Client: Which surface of the target does the binder cover?

Consultant: A largely hydrophobic stretch of strands and neighboring helices on YeaE, a putative Escherichia coli oxidoreductase of the aldo/keto reductase family. The 77-residue minibinder pairs its first strand with a target strand. All structures and binding effects here are computed, not measured, and may be mistaken.

Client: The target sequence is: MVGEALTGLRDNVFLVSKVYPWNAGGQKAINACEASLRRLNTDYLDLYLLHWSGSFAFEETVAAMEKLIAQGKIRRWGVF

The starting binder, our first reference, is: QPPPDLSEEFTLIVPKRSDGAFLVEADGRLWRMRPDEPPVEVSADAIAELIRPGPPVAFRFRLSRGFELEITPEDLQ

Structure prediction before any mutation:
């Protein structure tokens, strides 16, 4: 498993995850990020990419990303 | 080998010190990516094989659908 193989190597890699547009805001974005963290066996992503489709108001996307940053779960975010 | 489908969810695993190779995980499968070479499906053992001691290396890679991602020395710490 990728998460198991990353154990002890986390500081050697830069991790980026991209999620579906229907997860690009609100609690759905938080839930998707947390699922990725569990699968990857890590406390944080270096970069979280959201597929922008207009499914969420921009402020809902920004609020979710700011919450994830405040919780230390992502370092940066962007739109794919 | 068919390339990974990057229109869906994916994860990039980018070694901070590398010759430009990186990994893409999509749909529970893992591929090694190198510039100008086709993707090669690999096992999770490839993660350790890509990580090398040495100075950080900035690199750029292109994802399908015209997306580019550049990782710079500032990102690699």
């Amino acid at each position: 498993m990728v998460g198991e193989a990353l154990t002890g190597l986390r500081d050697n890699v830069f991790l980026v995850s991209k999620v579906y547009p229907w997860n690009a805001g609100g609690q759905k974005a938080i839930n998707a990020c947390e699922a990725s963290l569990r699968r990857l066996n890590t406390d944080y992503l270096d970069l979280y990419l959201l597929h922008w489709s207009g499914s969420f108001a921009f402020e809902e996307t920004v609020a979710a990303m700011e919450k994830l940053i405040a919780q230390g779960k992502i370092r940066r975010w962007g739109v794919f | 080998q068919p390339p990974p489908d990057l229109s869906e969810e994916f994860t990039l695993i980018v070694p901070k010190r590398s010759d430009g190779a990186f990994l893409v995980e999509a749909d529970g499968r893992l591929w090694r990516m190198r510039p100008d070479e086709p993707p090669v499906e690999v096992s999770a053992d490839a993660i350790a094989e890509l990580i090398r001691p040495g100075p950080p290396v900035a690199f750029r890679f292109r994802l399908s659908r015209g997306f580019e991602l550049e990782i710079t020395p500032e990102d690699l710490q």

What happens with leucine 12 to aspartate and aspartate 75 to glutamine?

Consultant: Binder Leu12 packs against target Val16 and shares backbone hydrogen bonds with it; binder Asp75 touches target Phe14 and forms a salt bridge with Arg76. Predicted affinity is lower. The pose shifts, Asp12 has no stable contact, and Gln75 only grazes Arg76. Losing either the hydrophobic packing or the charge pair could explain it.

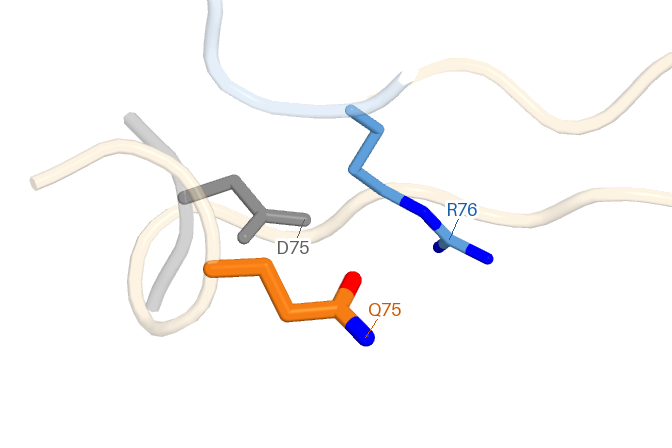
Aspartate 75 to glutamine near target Arg76, with the old binder overlaid on the new pose, the old side chain gray, the new orange and target residues blue. These views use one predicted model apiece and draw its polar contacts as dashes; a bond that most other predictions lack is treated as absent in the text.

Client: And glutamate 9 to proline with glycine 66 to serine?

Consultant: Glu9 rests against target Tyr20, while Gly66 has no lasting contact. This mutant ranks higher and becomes the reference. Pro9 touches both Val19 and Tyr20, and binder Phe10 gains target Leu49; Ser66 stays off the interface. Proline may stiffen the approach to the strand, though neither substitution is tested alone.

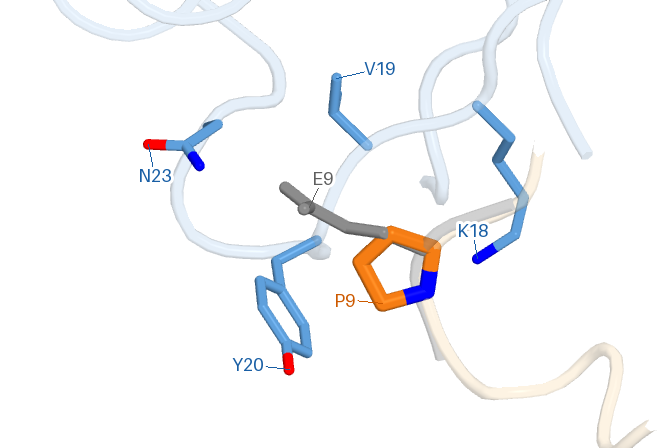
Glutamate 9 to proline beside target Lys18, Val19, Tyr20 and Asn23.

Client: What about leucine 12 to lysine?

Consultant: Leu12 meets target Val16 through both backbone and side chain. The substitution is predicted to be strongly deleterious. Lys12 keeps the backbone pairing but loses the packing, and binder Phe10 loses target Leu49 and Phe80. A charge probably suits this hydrophobic spot poorly.

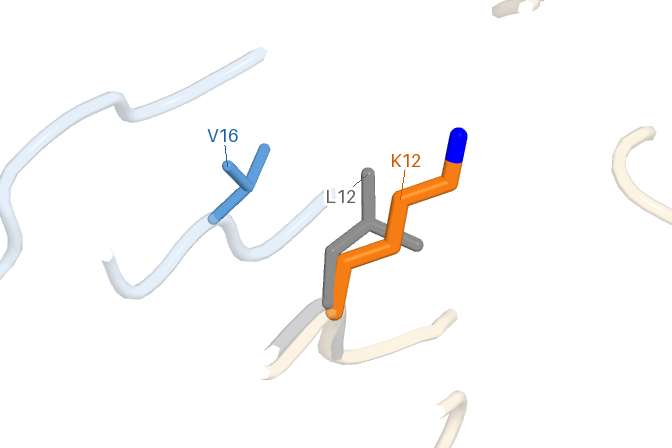
Leucine 12 to lysine beside target Val16.

Client: Proline 9 to glutamate, alanine 44 to glycine and isoleucine 51 to leucine?

Consultant: Pro9 lies against target Val19 and Tyr20, Ala44 brushes Met1 and Ala5, and Ile51 touches Leu9 and Asn12. The mutant ranks lower. Glu9 loses Val19, Gly44 only brushes Met1, and Leu51 trades Asn12 for Val13. Removing the proline may cost packing, and glycine may loosen the binder's helix.

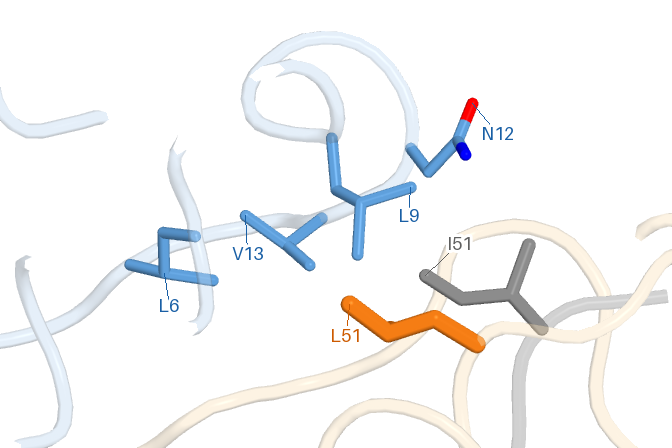
Isoleucine 51 to leucine among target Leu6, Leu9, Asn12 and Val13.

Client: How about leucine 6 to isoleucine, leucine 12 to tyrosine and isoleucine 13 to glutamate?

Consultant: Binder Leu6 grazes target Lys18 and Phe80, Leu12 pairs with Val16, and Ile13 contacts Val2 and Val13. Predicted affinity is much lower. In a different pose, Ile6 meets target Gly78 and Val79, Tyr12 touches Phe14 and hydrogen-bonds to Asp46, and Glu13 finds no steady partner. Adding bulk and charge together probably disrupts the strand pairing.

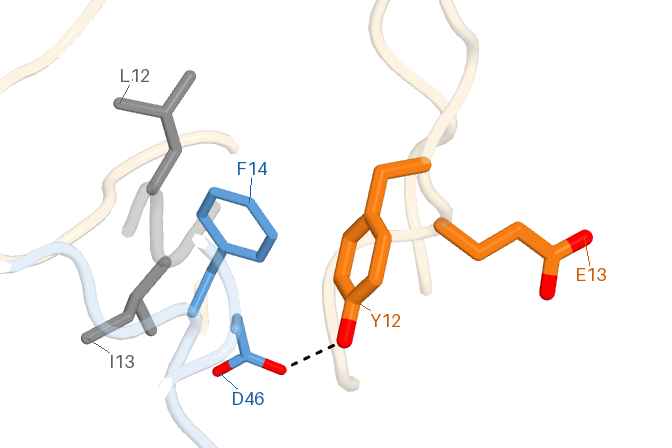
Leucine 12 to tyrosine and isoleucine 13 to glutamate, with target Phe14 and Asp46 and the old binder overlaid on the new pose.

Client: Aspartate 27 to asparagine, phenylalanine 59 to arginine and serine 64 to glycine?

Consultant: None of these holds a contact with the target. The combination is computed to be favorable and becomes the reference. The new residues make no stable contacts either, although binder Leu69 gains target Phe14. Any effect is presumably indirect and cannot be assigned to one substitution.

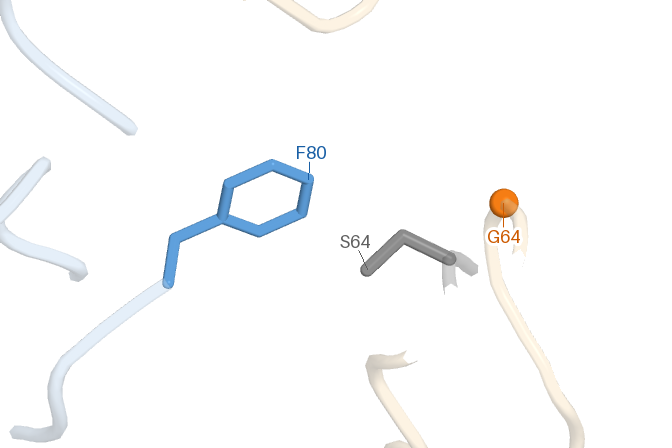
Serine 64 to glycine, shown with target Phe80.

Client: What does phenylalanine 22 to tryptophan do?

Consultant: Phe22, in the binder's second strand, has no steady target contact. The mutant ranks higher, so it is the new reference. Trp22 is also off the interface, and some packing elsewhere disappears, including Leu69 against target Phe14. The contacts do not explain this result.

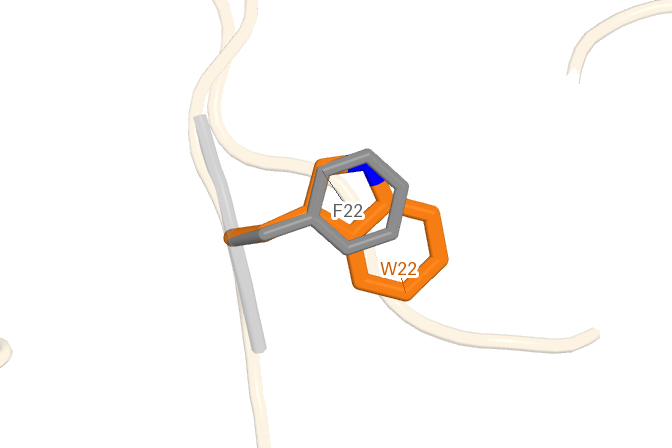
Phenylalanine 22 to tryptophan, with no target residue near enough to draw.

Client: Leucine 6 to phenylalanine with isoleucine 71 to leucine?

Consultant: Binder Leu6 now packs against target Phe80 and makes a backbone hydrogen bond to Lys18; Ile71 sits against Phe14. The pair is computed to be strongly unfavorable. Phe6 keeps the bond but loses Phe80. Leu71 still reaches Phe14, but binder Asp75 no longer does. Shape may matter here beyond hydrophobicity.

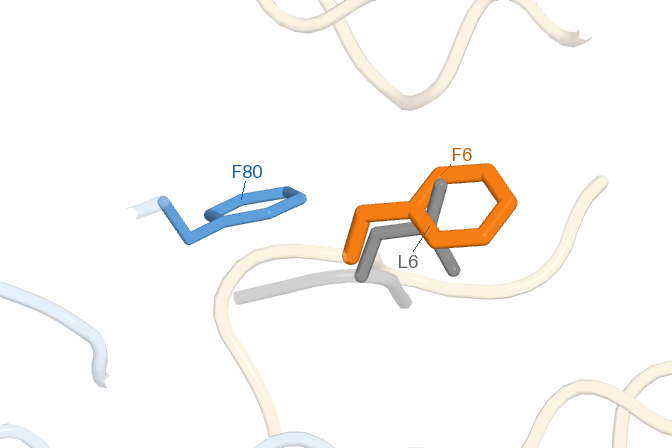
Leucine 6 to phenylalanine near target Phe80.

Client: Serine 7 to proline, threonine 11 to leucine and leucine 69 to threonine?

Consultant: Ser7's backbone bonds to target Lys18, Thr11 hydrogen-bonds to Arg39 and touches Leu40, and Leu69 skims Phe14 and Leu47. This mutant has lower predicted affinity. Leu11 packs against Leu15 and Leu40 but cannot make the Arg39 bond, and Thr69 contacts Leu47. Binder residues 6 through 8 lose their backbone bonds to Lys18, perhaps because proline reshapes the loop.

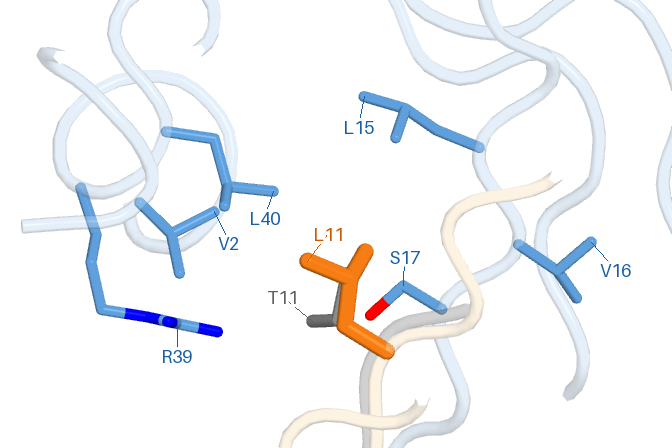
Threonine 11 to leucine among target Val2, Leu15, Val16, Ser17, Arg39 and Leu40.

Client: And leucine 6 to alanine with proline 15 to histidine?

Consultant: Binder Leu6 engages target Lys18 and Phe80, while Pro15 lightly touches Asn12 and Val13. The mutant ranks far lower. Ala6 retains the backbone bond without reaching Phe80, and His15 packs against Asn12. Losing Phe80 is again a plausible cause, but histidine could contribute.

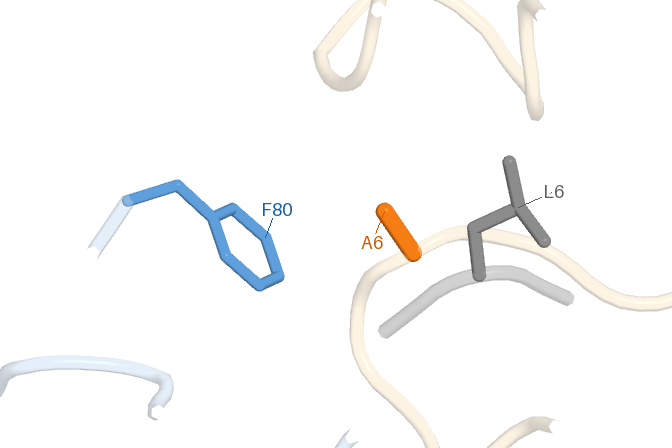
Leucine 6 to alanine near target Phe80.

Client: What of threonine 11 to leucine with alanine 48 to glycine?

Consultant: Thr11 contacts target Arg39 and Leu40; Ala48 just reaches Leu9. The pair is predicted to be deleterious. Leu11 touches Ser17 and Leu40, and Gly48 still grazes Leu9. Both Leu11 mutants lose the Arg39 hydrogen bond, suggesting that the hydroxyl is useful, though glycine may also weaken the helix.

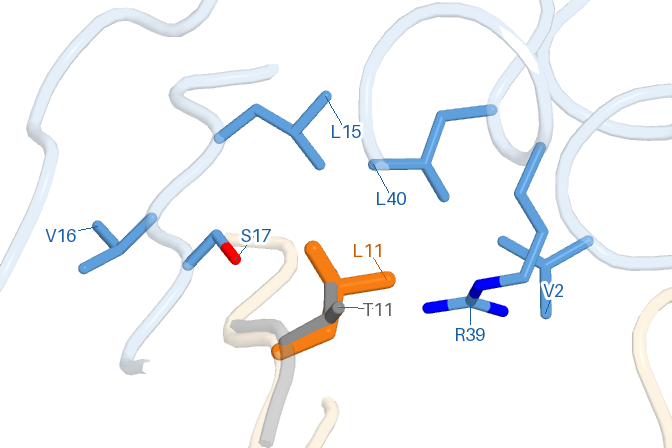
Threonine 11 to leucine, with target Val2, Leu15, Val16, Ser17, Arg39 and Leu40 around it.

Client: Phenylalanine 10 to glycine and isoleucine 71 to threonine?

Consultant: Phe10 pairs backbones with target Lys18 and packs against Lys18, Leu49 and Phe80; Ile71 contacts Phe14. Predicted affinity falls sharply. Gly10 keeps only the backbone pairing, whereas Thr71 still touches Phe14. The missing aromatic ring is the likelier cause, since it leaves a hydrophobic patch unfilled.

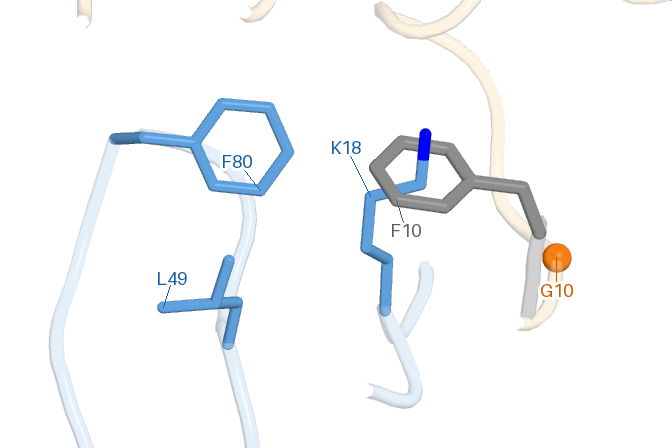
Phenylalanine 10 to glycine beside target Lys18, Leu49 and Phe80.

Client: Alanine 48 to glutamate?

Consultant: Ala48, on the binder's helix, makes only glancing contact with target Leu9. The substitution is predicted to be neutral, so the reference stands. Glu48 packs against Leu9, possibly leaving its charge in solvent at the interface's edge.

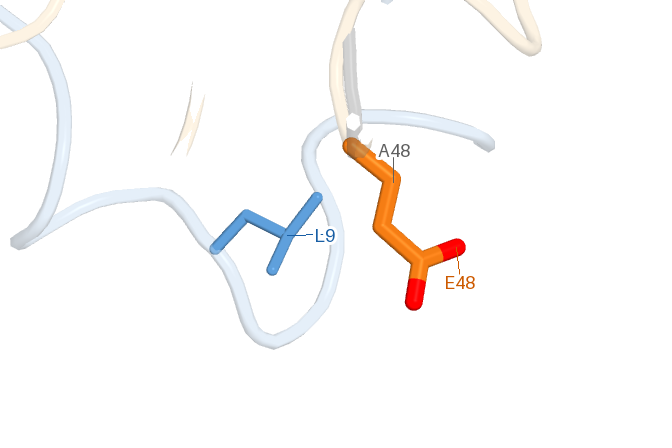
Alanine 48 to glutamate beside target Leu9.

Client: How do leucine 12 to methionine and leucine 63 to isoleucine fare?

Consultant: Leu12 sits against target Val16, and Leu63 brushes Phe80. The mutant ranks lower. Met12 preserves both packing and backbone pairing, and Ile63 packs against Phe80, so the contacts offer no clear explanation. Flexible methionine may fit less snugly.

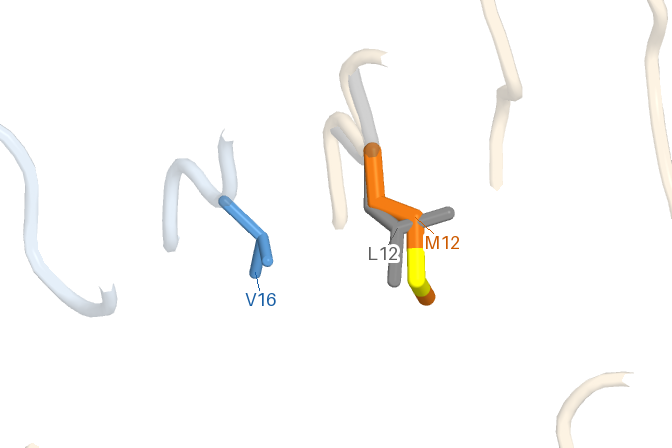
Leucine 12 to methionine beside target Val16.

Client: Leucine 12 to phenylalanine with leucine 69 to glutamine?

Consultant: Leu12 contacts target Val16, while Leu69 lightly touches Phe14 and Leu47. Together they are computed to be very unfavorable. Phe12 keeps the Val16 contacts and Gln69 meets Leu47, but binder Phe67 loses target Leu49. The ring may crowd its neighbors, or the amide may sit poorly among hydrophobic residues.

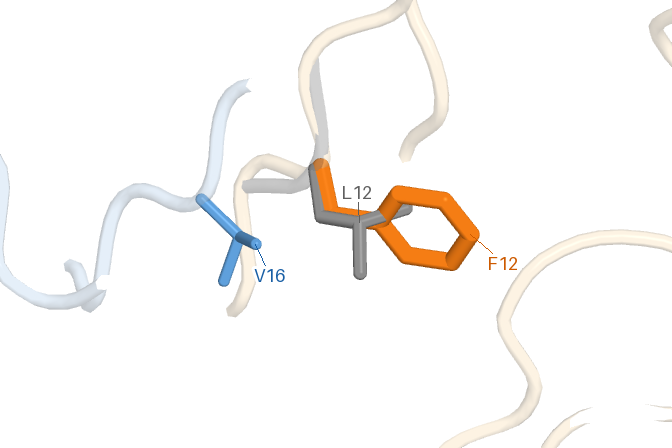
Leucine 12 to phenylalanine beside target Val16.

Client: Valine 14 to serine and aspartate 75 to histidine?

Consultant: Binder Val14 pairs backbones with target Phe14; Asp75 touches that same residue and forms the Arg76 salt bridge. This mutant ranks much lower. Ser14 keeps the pairing, while His75 merely packs against Arg76. Both replacements of Asp75 lose the bridge, which may matter, but serine also favors strands less than valine does.

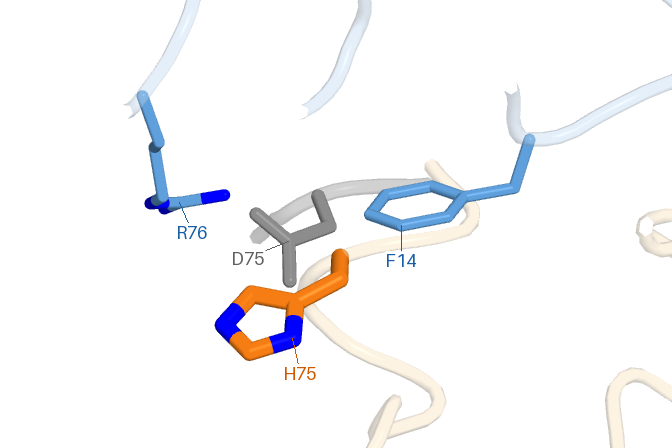
Aspartate 75 to histidine near target Phe14 and Arg76.

Client: And isoleucine 47 to tyrosine?

Consultant: Ile47 rests on target Val2 and Leu6. Predicted affinity is essentially unchanged, and the reference stays. Tyr47 keeps both contacts and adds Ala5, so this site seems to have room for a ring without rewarding it.

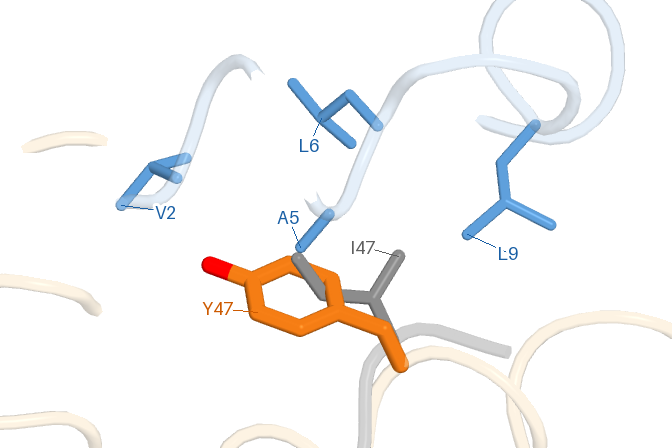
Isoleucine 47 to tyrosine among target Val2, Ala5, Leu6 and Leu9.

Client: Which design comes out best overall?

Consultant: The one carrying Pro9, Trp22, Asn27, Arg59, Gly64 and Ser66. It ranks far higher than the start, with a confidently predicted interface. Its sequence is: QPPPDLSEPFTLIVPKRSDGAWLVEANGRLWRMRPDEPPVEVSADAIAELIRPGPPVARRFRLGRSFELEITPEDLQ

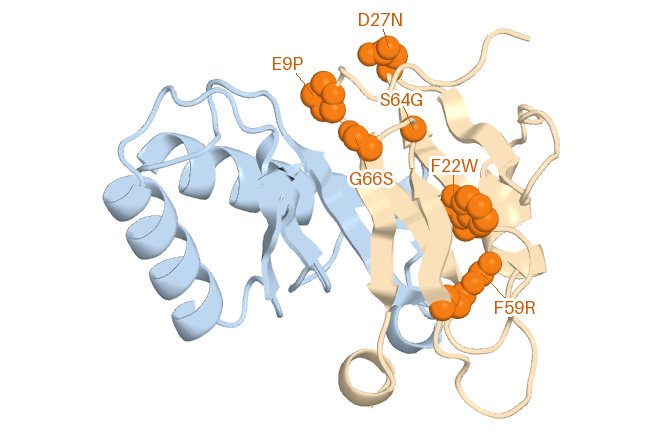
The final complex, with the target pale blue, the binder pale orange and side chains that differ from the start as orange spheres.

Client: So what does this target want from a binder?

Consultant: The predictions favor a strand whose positions 10, 12 and 14 pair backbones with target Lys18, Val16 and Phe14. They favor leucine at binder position 12 against Val16, an aromatic ring at 10 against Leu49 and Phe80, and a hydroxyl at 11 for Arg39. Around the strand, they lean toward leucine at 6 against Phe80, proline at 9 against Val19 and Tyr20, and a carboxylate at 75 for Arg76. Most of these preferences are inferred from combined substitutions.

Tryptophan at binder position 22 is favored without touching the target, while extra contacts from 47 and 48 bring no predicted gain. The clearest thing to avoid is charge at 12. The predictions also caution against bulky rings there, stripping the side chain from 10, and disturbing the loop that bonds to target Lys18.